# Antibody Fv design against a Sedimenticola DUF971 domain-containing protein

Target, the DUF971 domain-containing protein from Sedimenticola: MEKNPKPTDIILHQQAHTLELVFDNGKRFNLSWEYLRTFSPSKEVRARFGKERILVLDKQDVVLEQMKPIGNYALKLYFSDGHNSGLYDWRFLYELGVNQEQYWQDHLDRVAKLPAR

Starting Fv, numbered sequentially along each chain: VH: EVQLQQFGAELVKPGASVKISCKASGYTFTSNPMDWVKQSHGKSLEWIGDILPLSGSAVYNQKFKGKATLTVDKSSSTAYMELRSLTSEDTAIYYCARTADLVLDHWGQGTSVTVSS VL: DIVMTQSPSSLSVSAGEKVTMSCKSSQSLFFLPLNADLLAWYQQKPGQPPKLLISGASTRASGVPDRFTGSGSGTDFTLTISSVQAEDLAVYYCQNYATEVLTFGAGTKLELK

The predicted pose of the binder on its target:
């Protein structure tokens, strides 16, 4: 049974600052550049030892400068803050899409617990 | 109209370095990657790498790591490539080219670099 | 790196003739998210930089005449010029952009008899 939906359309929205993905199961997501950067799957962001991911702050103004194919299974995303170490495979992009509302709320909740900045 | 201005010729000695420029006009310089391509006489085109103007991040063809260094000056809309430790094998025409939608949609006129003893 | 192989290395034809040239990649260039083969064609006239002709294997760039047709898929691609004109004298390069490193074929030189 195929459990890994694959994108069949990718649209970069320069004015909205989003990446739109359409998957082969009919699901459609709009992922902001801020969200993609904030939840980068790179080692610098990803949780170690199964614990909390690194809390990435202040990426509301980040620009997605480039996307490059990695085989037929992932994108490498290049951000204006110099971050380009995240490899966004189709499974992860789908996960970000499905969980967007919850993941972003969790992010905001964690930010709200920080000292004033 | 998109234009990439390069200057025509550099004559350099073996072991020296050269820095060549590509001045962009007719578009927002920071909206697109800039690529560099080598063309030796009677040979094909070789991709050297690209640079992202907002981050200043560069990706290199492994063949040219240590040989080429890409930089940008956003205030003058100019991309630069420095070639170091020049040998006769570096004698070529060097193009800058703008990336749009993953392809090289506009090219400079090229800078001829001649390495002579 | 993906190796791009072009054939023939040169063609000599009369004006008005149809020409076909081949480009083969060492791996499939198909990219499902764009529903396209990530293959470009460039034209380089004598003394000029390359000029983009075709992207996505078959999509003509703006201002490229209808006589230029890109076709093929996977690993086998073709550029066809339906009626060659004098201004079409050039070297034609195919180029992979399905990987992080861009690679070019060695080119096919088109000459008039």
């Amino acid at each position: 049974m195929e459990k890994n939906p694959k994108p069949t359309d990718i649209i970069l929205h320069q004015q909205a600052h989003t990446l739109e993905l359409v998957f082969d199961n009919g699901k459609r997501f709009n992922l902001s550049w801020e969200y993609l950067r904030t939840f980068s799957p790179s080692k610098e962001v990803r949780a170690r030892f199964g614990k909390e991911r690194i809390l990435v702050l202040d990426k509301q103004d980040v620009v997605l400068e480039q996307m490059k194919p990695i085989g037929n299974y992932a994108l490498k995303l290049y951000f204006s803050d110099g971050h380009n170490s995240g490899l966004y495979d189709w499974r992860f992009l789908y996960e970000l899409g499905v969980n967007q509302e919850q993941y972003w709320q969790d992010h905001l909740d964690r930010v709200a617990k920080l000292p004033a900045r | 109209e998109v234009q990439l201005q390069q200057f025509g010729a550099e004559l350099v000695k073996p072991g020296a370095s050269v820095k060549i420029s590509c001045k962009a006009s007719g578009y927002t310089f920071t909206s697109n990657p800039m690529d560099w391509v080598k063309q030796s006489h009677g040979k094909s085109l070789e991709w050297i790498g690209d640079i992202l103007p907002l981050s200043g991040s560069a990706v290199y063809n492994q063949k040219f790591k240590g040989k080429a260094t890409l930089t940008v000056d956003k205030s003058s809309s100019t991309a630069y490539m420095e070639l170091r430790s020049l040998t006769s094998e570096d004698t070529a025409i060097y193009y800058c080219a703008r990336t749009a939608d993953l392809v090289l949609d506009h090219w400079g006129q090229g800078t001829s670099v001649t390495v002579s003893s | 790196d993906i190796v791009m192989t072009q054939s023939p290395s040169s063609l000599s034809v009369s004006a008005g003739e149809k020409v076909t040239m081949s480009c083969k990649s060492s791996q499939s260039l198909f990219f499902l998210p764009l529903n396209a083969d990530l293959l470009a064609w460039y034209q380089q006239k004598p003394g000029q930089p390359p000029k983009l002709l075709i992207s996505g294997a078959s999509t003509r760039a703006s201002g490229v005449p209808d006589r230029f047709t890109g076709s093929g898929s996977g690993t086998d691609f073709t550029l066809t010029i339906s009626s060659v004109q004098a201004e079409d004298l050039a070297v034609y390069y195919c180029q992979n952009y399905a990987t992080e490193v861009l690679t070019f074929g060695a080119g096919t030189k088109l000459e008039l008899k």

Every structure and binding effect described here is predicted by computation rather than measured.

## CDR-H2 and the VL loops

VH L54F/VL L32F is predicted to be harmful relative to the starting design. VH F54 keeps the leucine's contact with target S80 but gives up target V63 and E65, including a backbone hydrogen bond to E65. VL F32 trades packing against target T8 for P7, N72 and W90. The rings may fit less well, but their effects cannot be separated.

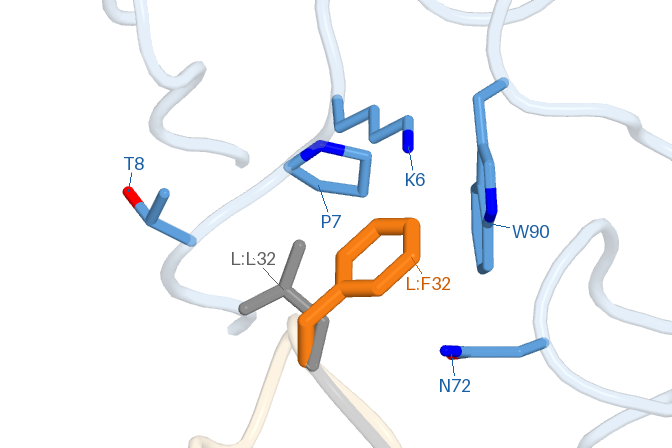
VL L32F beside target K6, P7, T8, N72 and W90, with the old side chain gray, the new one orange and target residues blue. Each close-up shows one of several predicted models, with close polar atoms joined by dashes; the text goes by what most predictions agree on, which may be fewer bonds.

With VH S55R, predicted affinity falls sharply. The serine hydrogen-bonds to target E65 through both backbone and side chain and rests against target S80. The variant has no reliably modelled complex. Although arginine complements the glutamate's charge, it is probably too long to reproduce this close arrangement.

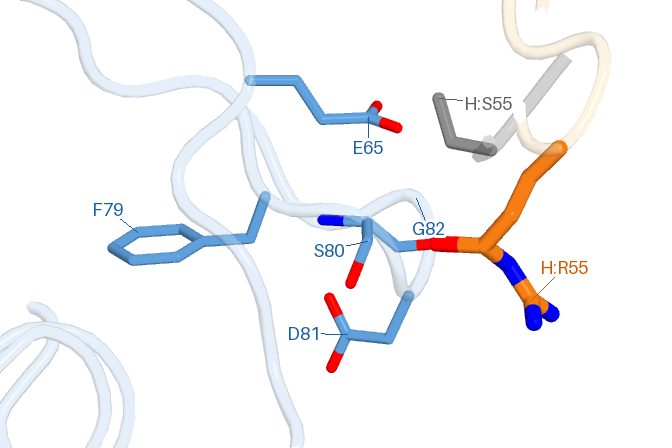
VH S55R with target E65, F79, S80, D81 and G82.

VL L32E brings a large predicted loss. Leucine lies against target K6 and T8, and with glutamate the Fv cannot be placed with confidence. A nearby lysine does not guarantee a salt bridge, and this site may instead reward nonpolar contact with the lysine's carbon chain.

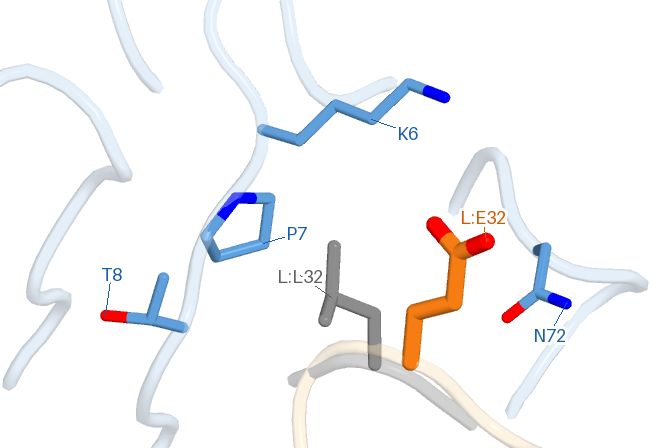
VL L32E with target K6, P7, T8 and N72.

VH L54H is predicted to be very harmful. Histidine still touches target E65 and S80 but leaves V63, and the backbone hydrogen bonds from VH positions 54 and 55 to target E65 disappear. The cost may come from disturbing the loop around VH S55.

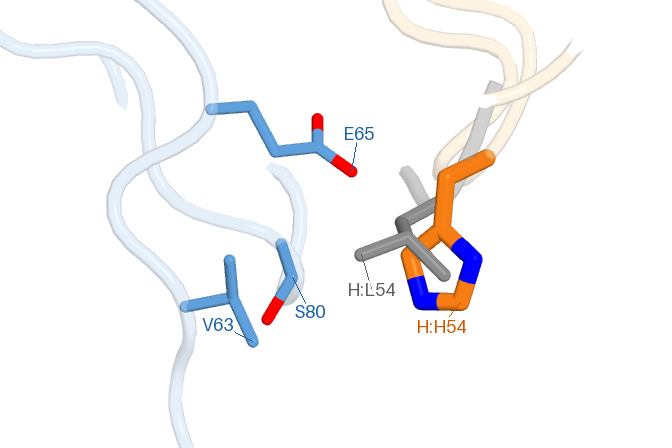
VH L54H with target V63, E65 and S80.

For VH P53S/VL Y97E, the predicted loss is large. The original residues only graze target E65 and P69, respectively, and the variant yields no trustworthy structure, so contacts do not explain the result. Either residue might support the shape of its loop.

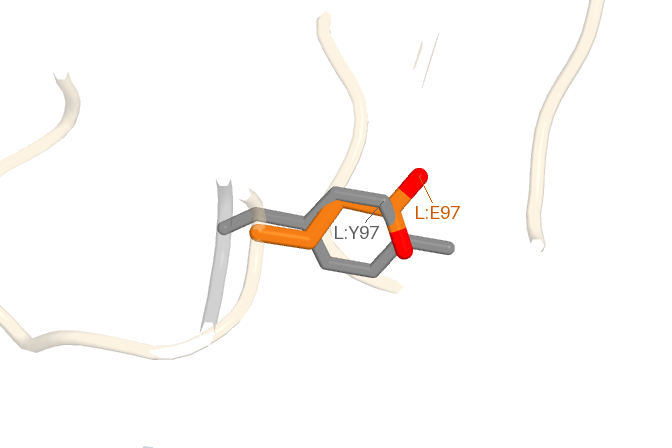
VL Y97E, with no target residue close enough to be drawn.

VH L52R raises predicted affinity, and this variant becomes the running best. Arginine keeps the leucine's packing against target E65 and Y78 and turns the contact with Q66 into a hydrogen bond. Elsewhere, hydrogen bonds form from VH S57 to target N84 and between the backbones of VL A98 and target G71, while VH L54 lets go of target E65 and VH V59 of target Y78. A long side chain with a polar tip seems to suit this partly polar surface, despite the like charge of target K68 nearby.

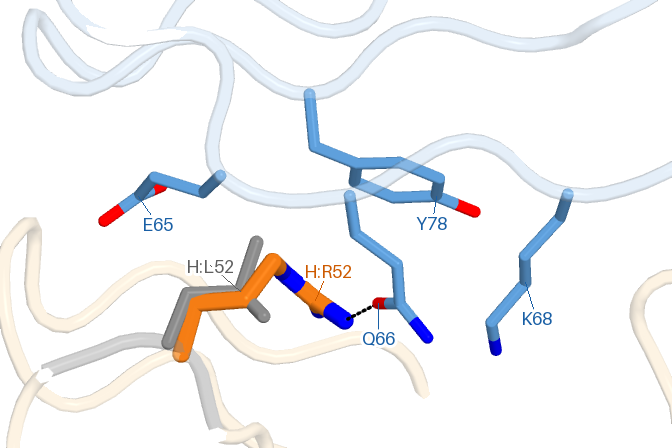
VH L52R with target E65, Q66, K68 and Y78.

## CDR-L1 and the VH loops

On the running best, which now carries VH R52, VL F30T/F31W gives a predicted loss. VL position 30 stays marginal to the interface. Tryptophan keeps the phenylalanine's contacts with target P69 and W90, reaches I10, N72 and L75, and hydrogen-bonds to the G71 backbone. However, VL L32 comes away from target K6 and T8, and VH L102 from target P69. The larger ring may displace useful neighbors, though neither mutation is tested alone.

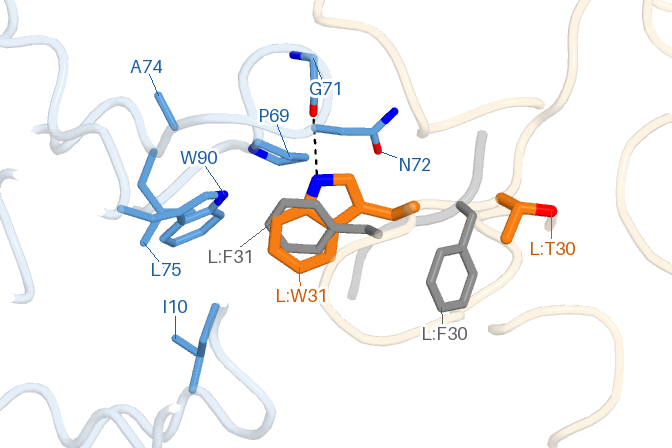
VL F30T/F31W with target I10, P69, G71, N72, L75 and W90.

Predicted affinity falls steeply with VH P33E/S55T. In the running best, VH P33 sits against target Q66 and VH S55 hydrogen-bonds to target E65. The variant's binding arrangement is uncertain, so the cause could be the lost proline, the added charge or crowding by threonine's methyl group.

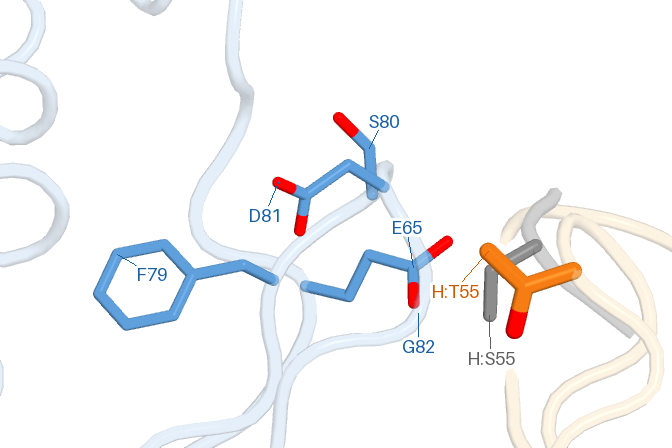
VH S55T with target E65, F79, S80, D81 and G82.

VL P33H is predicted to be strongly harmful. The proline nestles among target P7, I10 and W90 and makes a backbone hydrogen bond with I10. No dependable complex emerges with histidine, which is plausibly too large and polar for this hydrophobic spot.

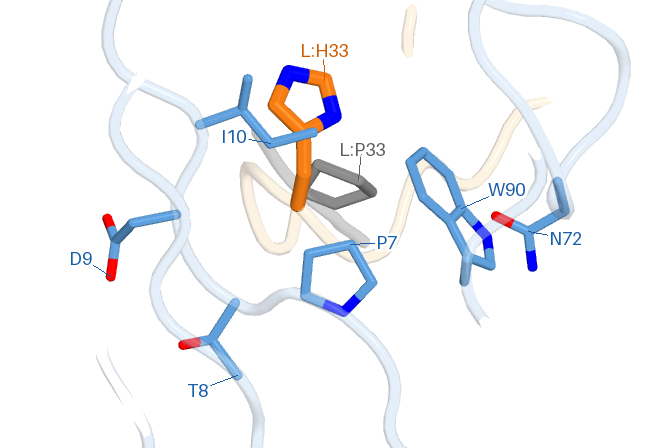
VL P33H with target P7, T8, D9, I10 and W90.

VH L54E is predicted to be harmless but offers no gain, so leucine stays. By now the leucine packs only against target V63, and glutamate merely brushes target E65. The backbone bond from VL P33 to target I10 also goes. Unlike the earlier histidine, glutamate leaves the VH S55 hydrogen bonds intact, which may explain the tolerance, although the two variants also differ at VH position 52.

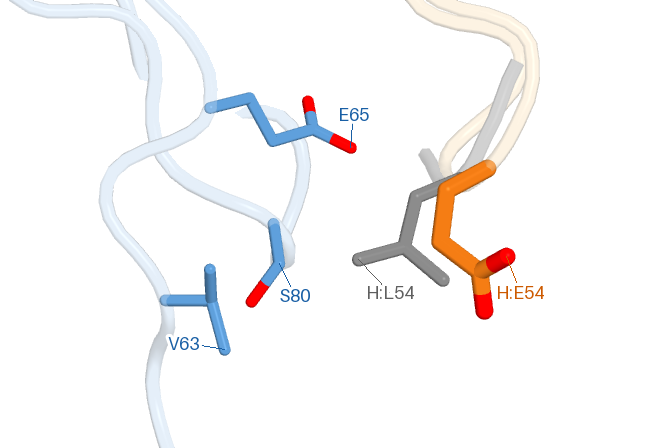
VH L54E with target V63, E65 and S80.

VH R52K/VL F31H produces a large predicted loss. It alters both the arginine that hydrogen-bonds to target Q66 and the phenylalanine that lies against target P69 and W90, and leaves no credible model of the complex. A polar histidine may suit that nonpolar patch poorly, but this pair cannot assign the blame.

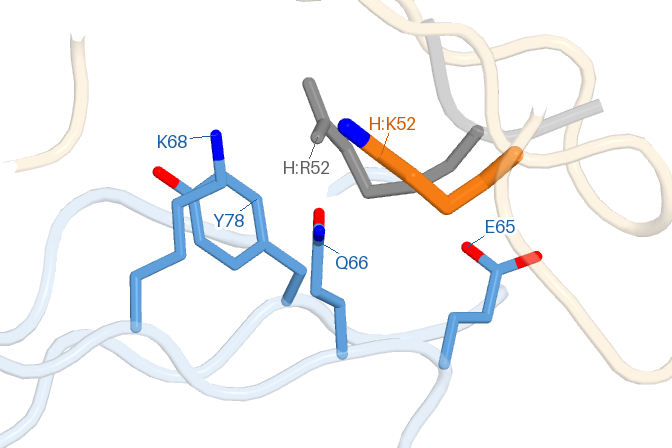
VH R52K with target E65, Q66, K68 and Y78.

## The tip of CDR-L1

With VL L32K, predicted affinity falls. The backbone hydrogen bond to target N72 survives, but the leucine's packing against target K6, P7 and T8 is gone. Repulsion from target K6 could contribute, yet glutamate also fares badly here, so lost nonpolar contact is the simpler inference.

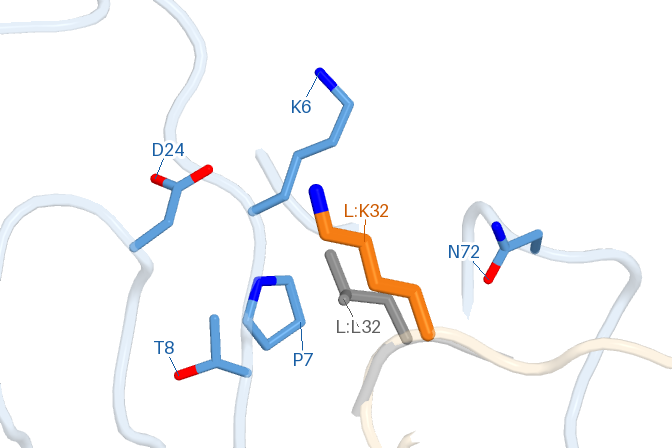
VL L32K with target K6, P7, T8, D24 and N72.

VL P33G leads to a steep predicted loss. Glycine retains the backbone hydrogen bond with target I10 but has no side chain to fill the space among target P7, I10 and W90. New contacts from VL F31 and E100 do not compensate. This suggests that the proline ring matters, for its packing, its rigidity or both.

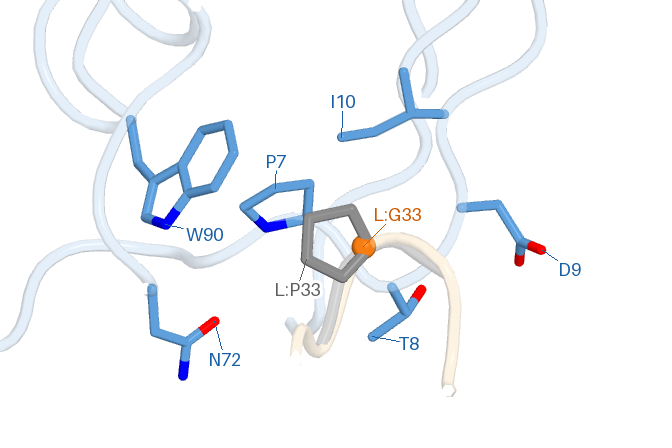
VL P33G with target P7, T8, D9, I10 and W90.

VL L32H is predicted to be harmful. Histidine keeps the contacts with target T8 and N72 and hydrogen-bonds to the P7 backbone, but no longer packs against K6 or P7. Backbone bonds from VL P33 to target I10 and from VL A98 to target G71 vanish too. The new polar contact apparently cannot repay these losses.

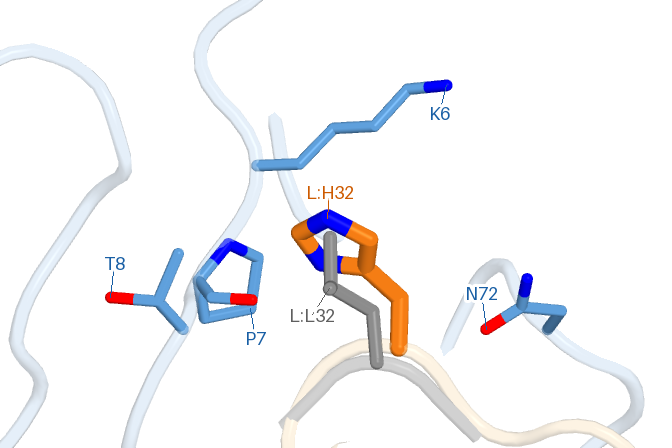
VL L32H with target K6, P7, T8 and N72.

For VL F31G/L32I, predicted affinity drops a long way. Glycine abandons the phenylalanine's contacts with target P69 and W90. Isoleucine shifts from the leucine's position to lie against target P7, N72 and W90, without the backbone bond to N72, and VL P33 loses its bond to target I10. Both the missing ring and isoleucine's branching near the backbone could contribute.

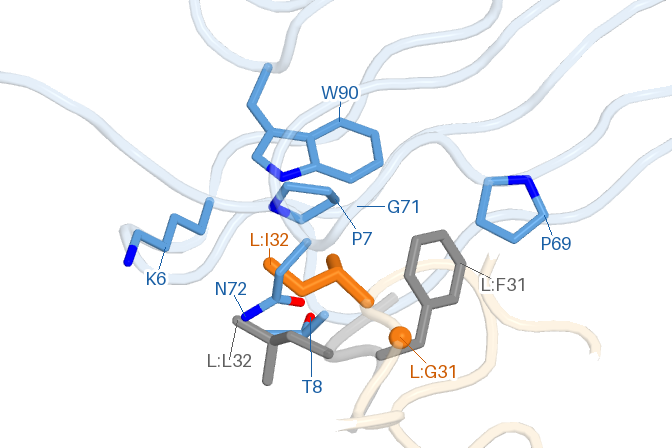
VL F31G/L32I with target K6, P7, T8, P69, N72 and W90.

## CDR-L3 and CDR-H2

VH R52K/VL T99M is predicted to be helpful, and both mutations enter the running best. Lysine packs against target E65, Q66 and Y78, losing arginine's hydrogen bond but also its close approach to the positive K68. Methionine reaches target I70, whereas threonine only skims P69 and G71. VH V59 regains target Y78, and VL E100 its backbone bond to target K68. Less repulsion and more hydrophobic contact are both plausible causes. Since lysine is acceptable here, VL F31H becomes the likelier culprit in the earlier pairing.

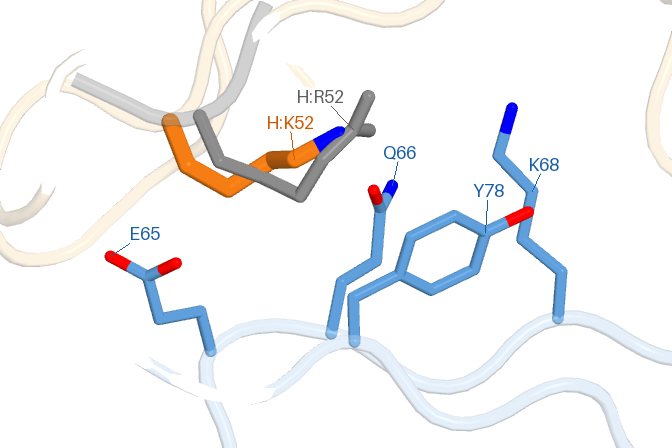
VH R52K with target E65, Q66, K68 and Y78.

VL A98S/M99T gives a predicted loss against this new running best. Serine preserves the alanine's backbone hydrogen bond with target G71, while the return to threonine removes the contact with target I70. That points to a contribution from methionine, although a cost from serine cannot be excluded.

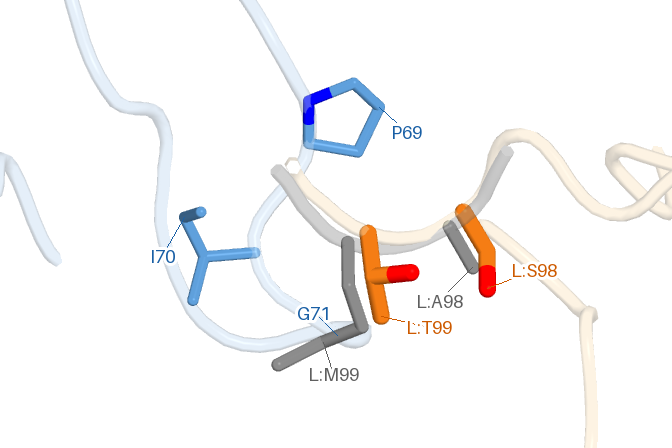
VL A98S/M99T with target P69, I70 and G71.

## The whole interface

The overall best design carries VH L52K/VL T99M relative to the start, with a large predicted gain and a confidently modelled interface.

Final Fv: VH: EVQLQQFGAELVKPGASVKISCKASGYTFTSNPMDWVKQSHGKSLEWIGDIKPLSGSAVYNQKFKGKATLTVDKSSSTAYMELRSLTSEDTAIYYCARTADLVLDHWGQGTSVTVSS VL: DIVMTQSPSSLSVSAGEKVTMSCKSSQSLFFLPLNADLLAWYQQKPGQPPKLLISGASTRASGVPDRFTGSGSGTDFTLTISSVQAEDLAVYYCQNYAMEVLTFGAGTKLELK

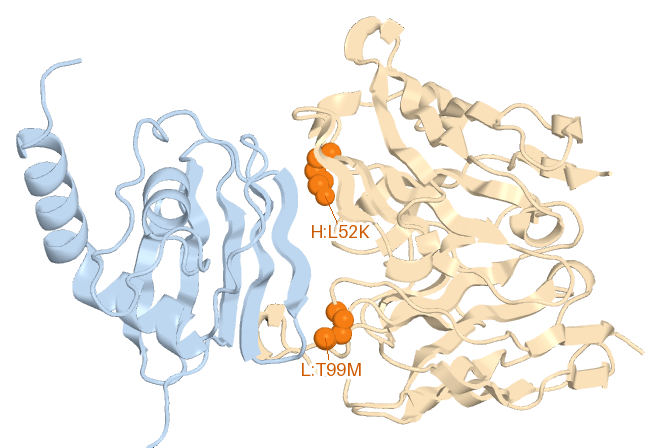
The final complex, with the target pale blue, the binder pale orange and the side chains that differ from the start as orange spheres.

In CDR-L1, the predictions favor nonpolar side chains of the original shapes: VL F31 against target P69 and W90, VL L32 along target K6, P7 and T8, and VL P33 among target P7, I10 and W90. In CDR-L3, they appear to favor a side chain long and hydrophobic enough to reach target I70, as VL M99 does.

In CDR-H2, they favor a long, positively charged residue at VH position 52, across target E65, Q66 and Y78, and the small VH S55 hydrogen-bonded to target E65. VH position 54 accepts leucine or, alongside VH R52, glutamate. Salt bridges from VH D50 to target K68 and from VL E100 to target K76 are present in the final model, though no variant tests them.

The predictions argue against charged or polar residues at VL position 32, replacing VL P33, histidine at VH position 54 and added bulk at VH position 55. On the weaker evidence of paired mutations, they also favor leaving VH P33, VH P53, VL F31 and VL Y97 unchanged.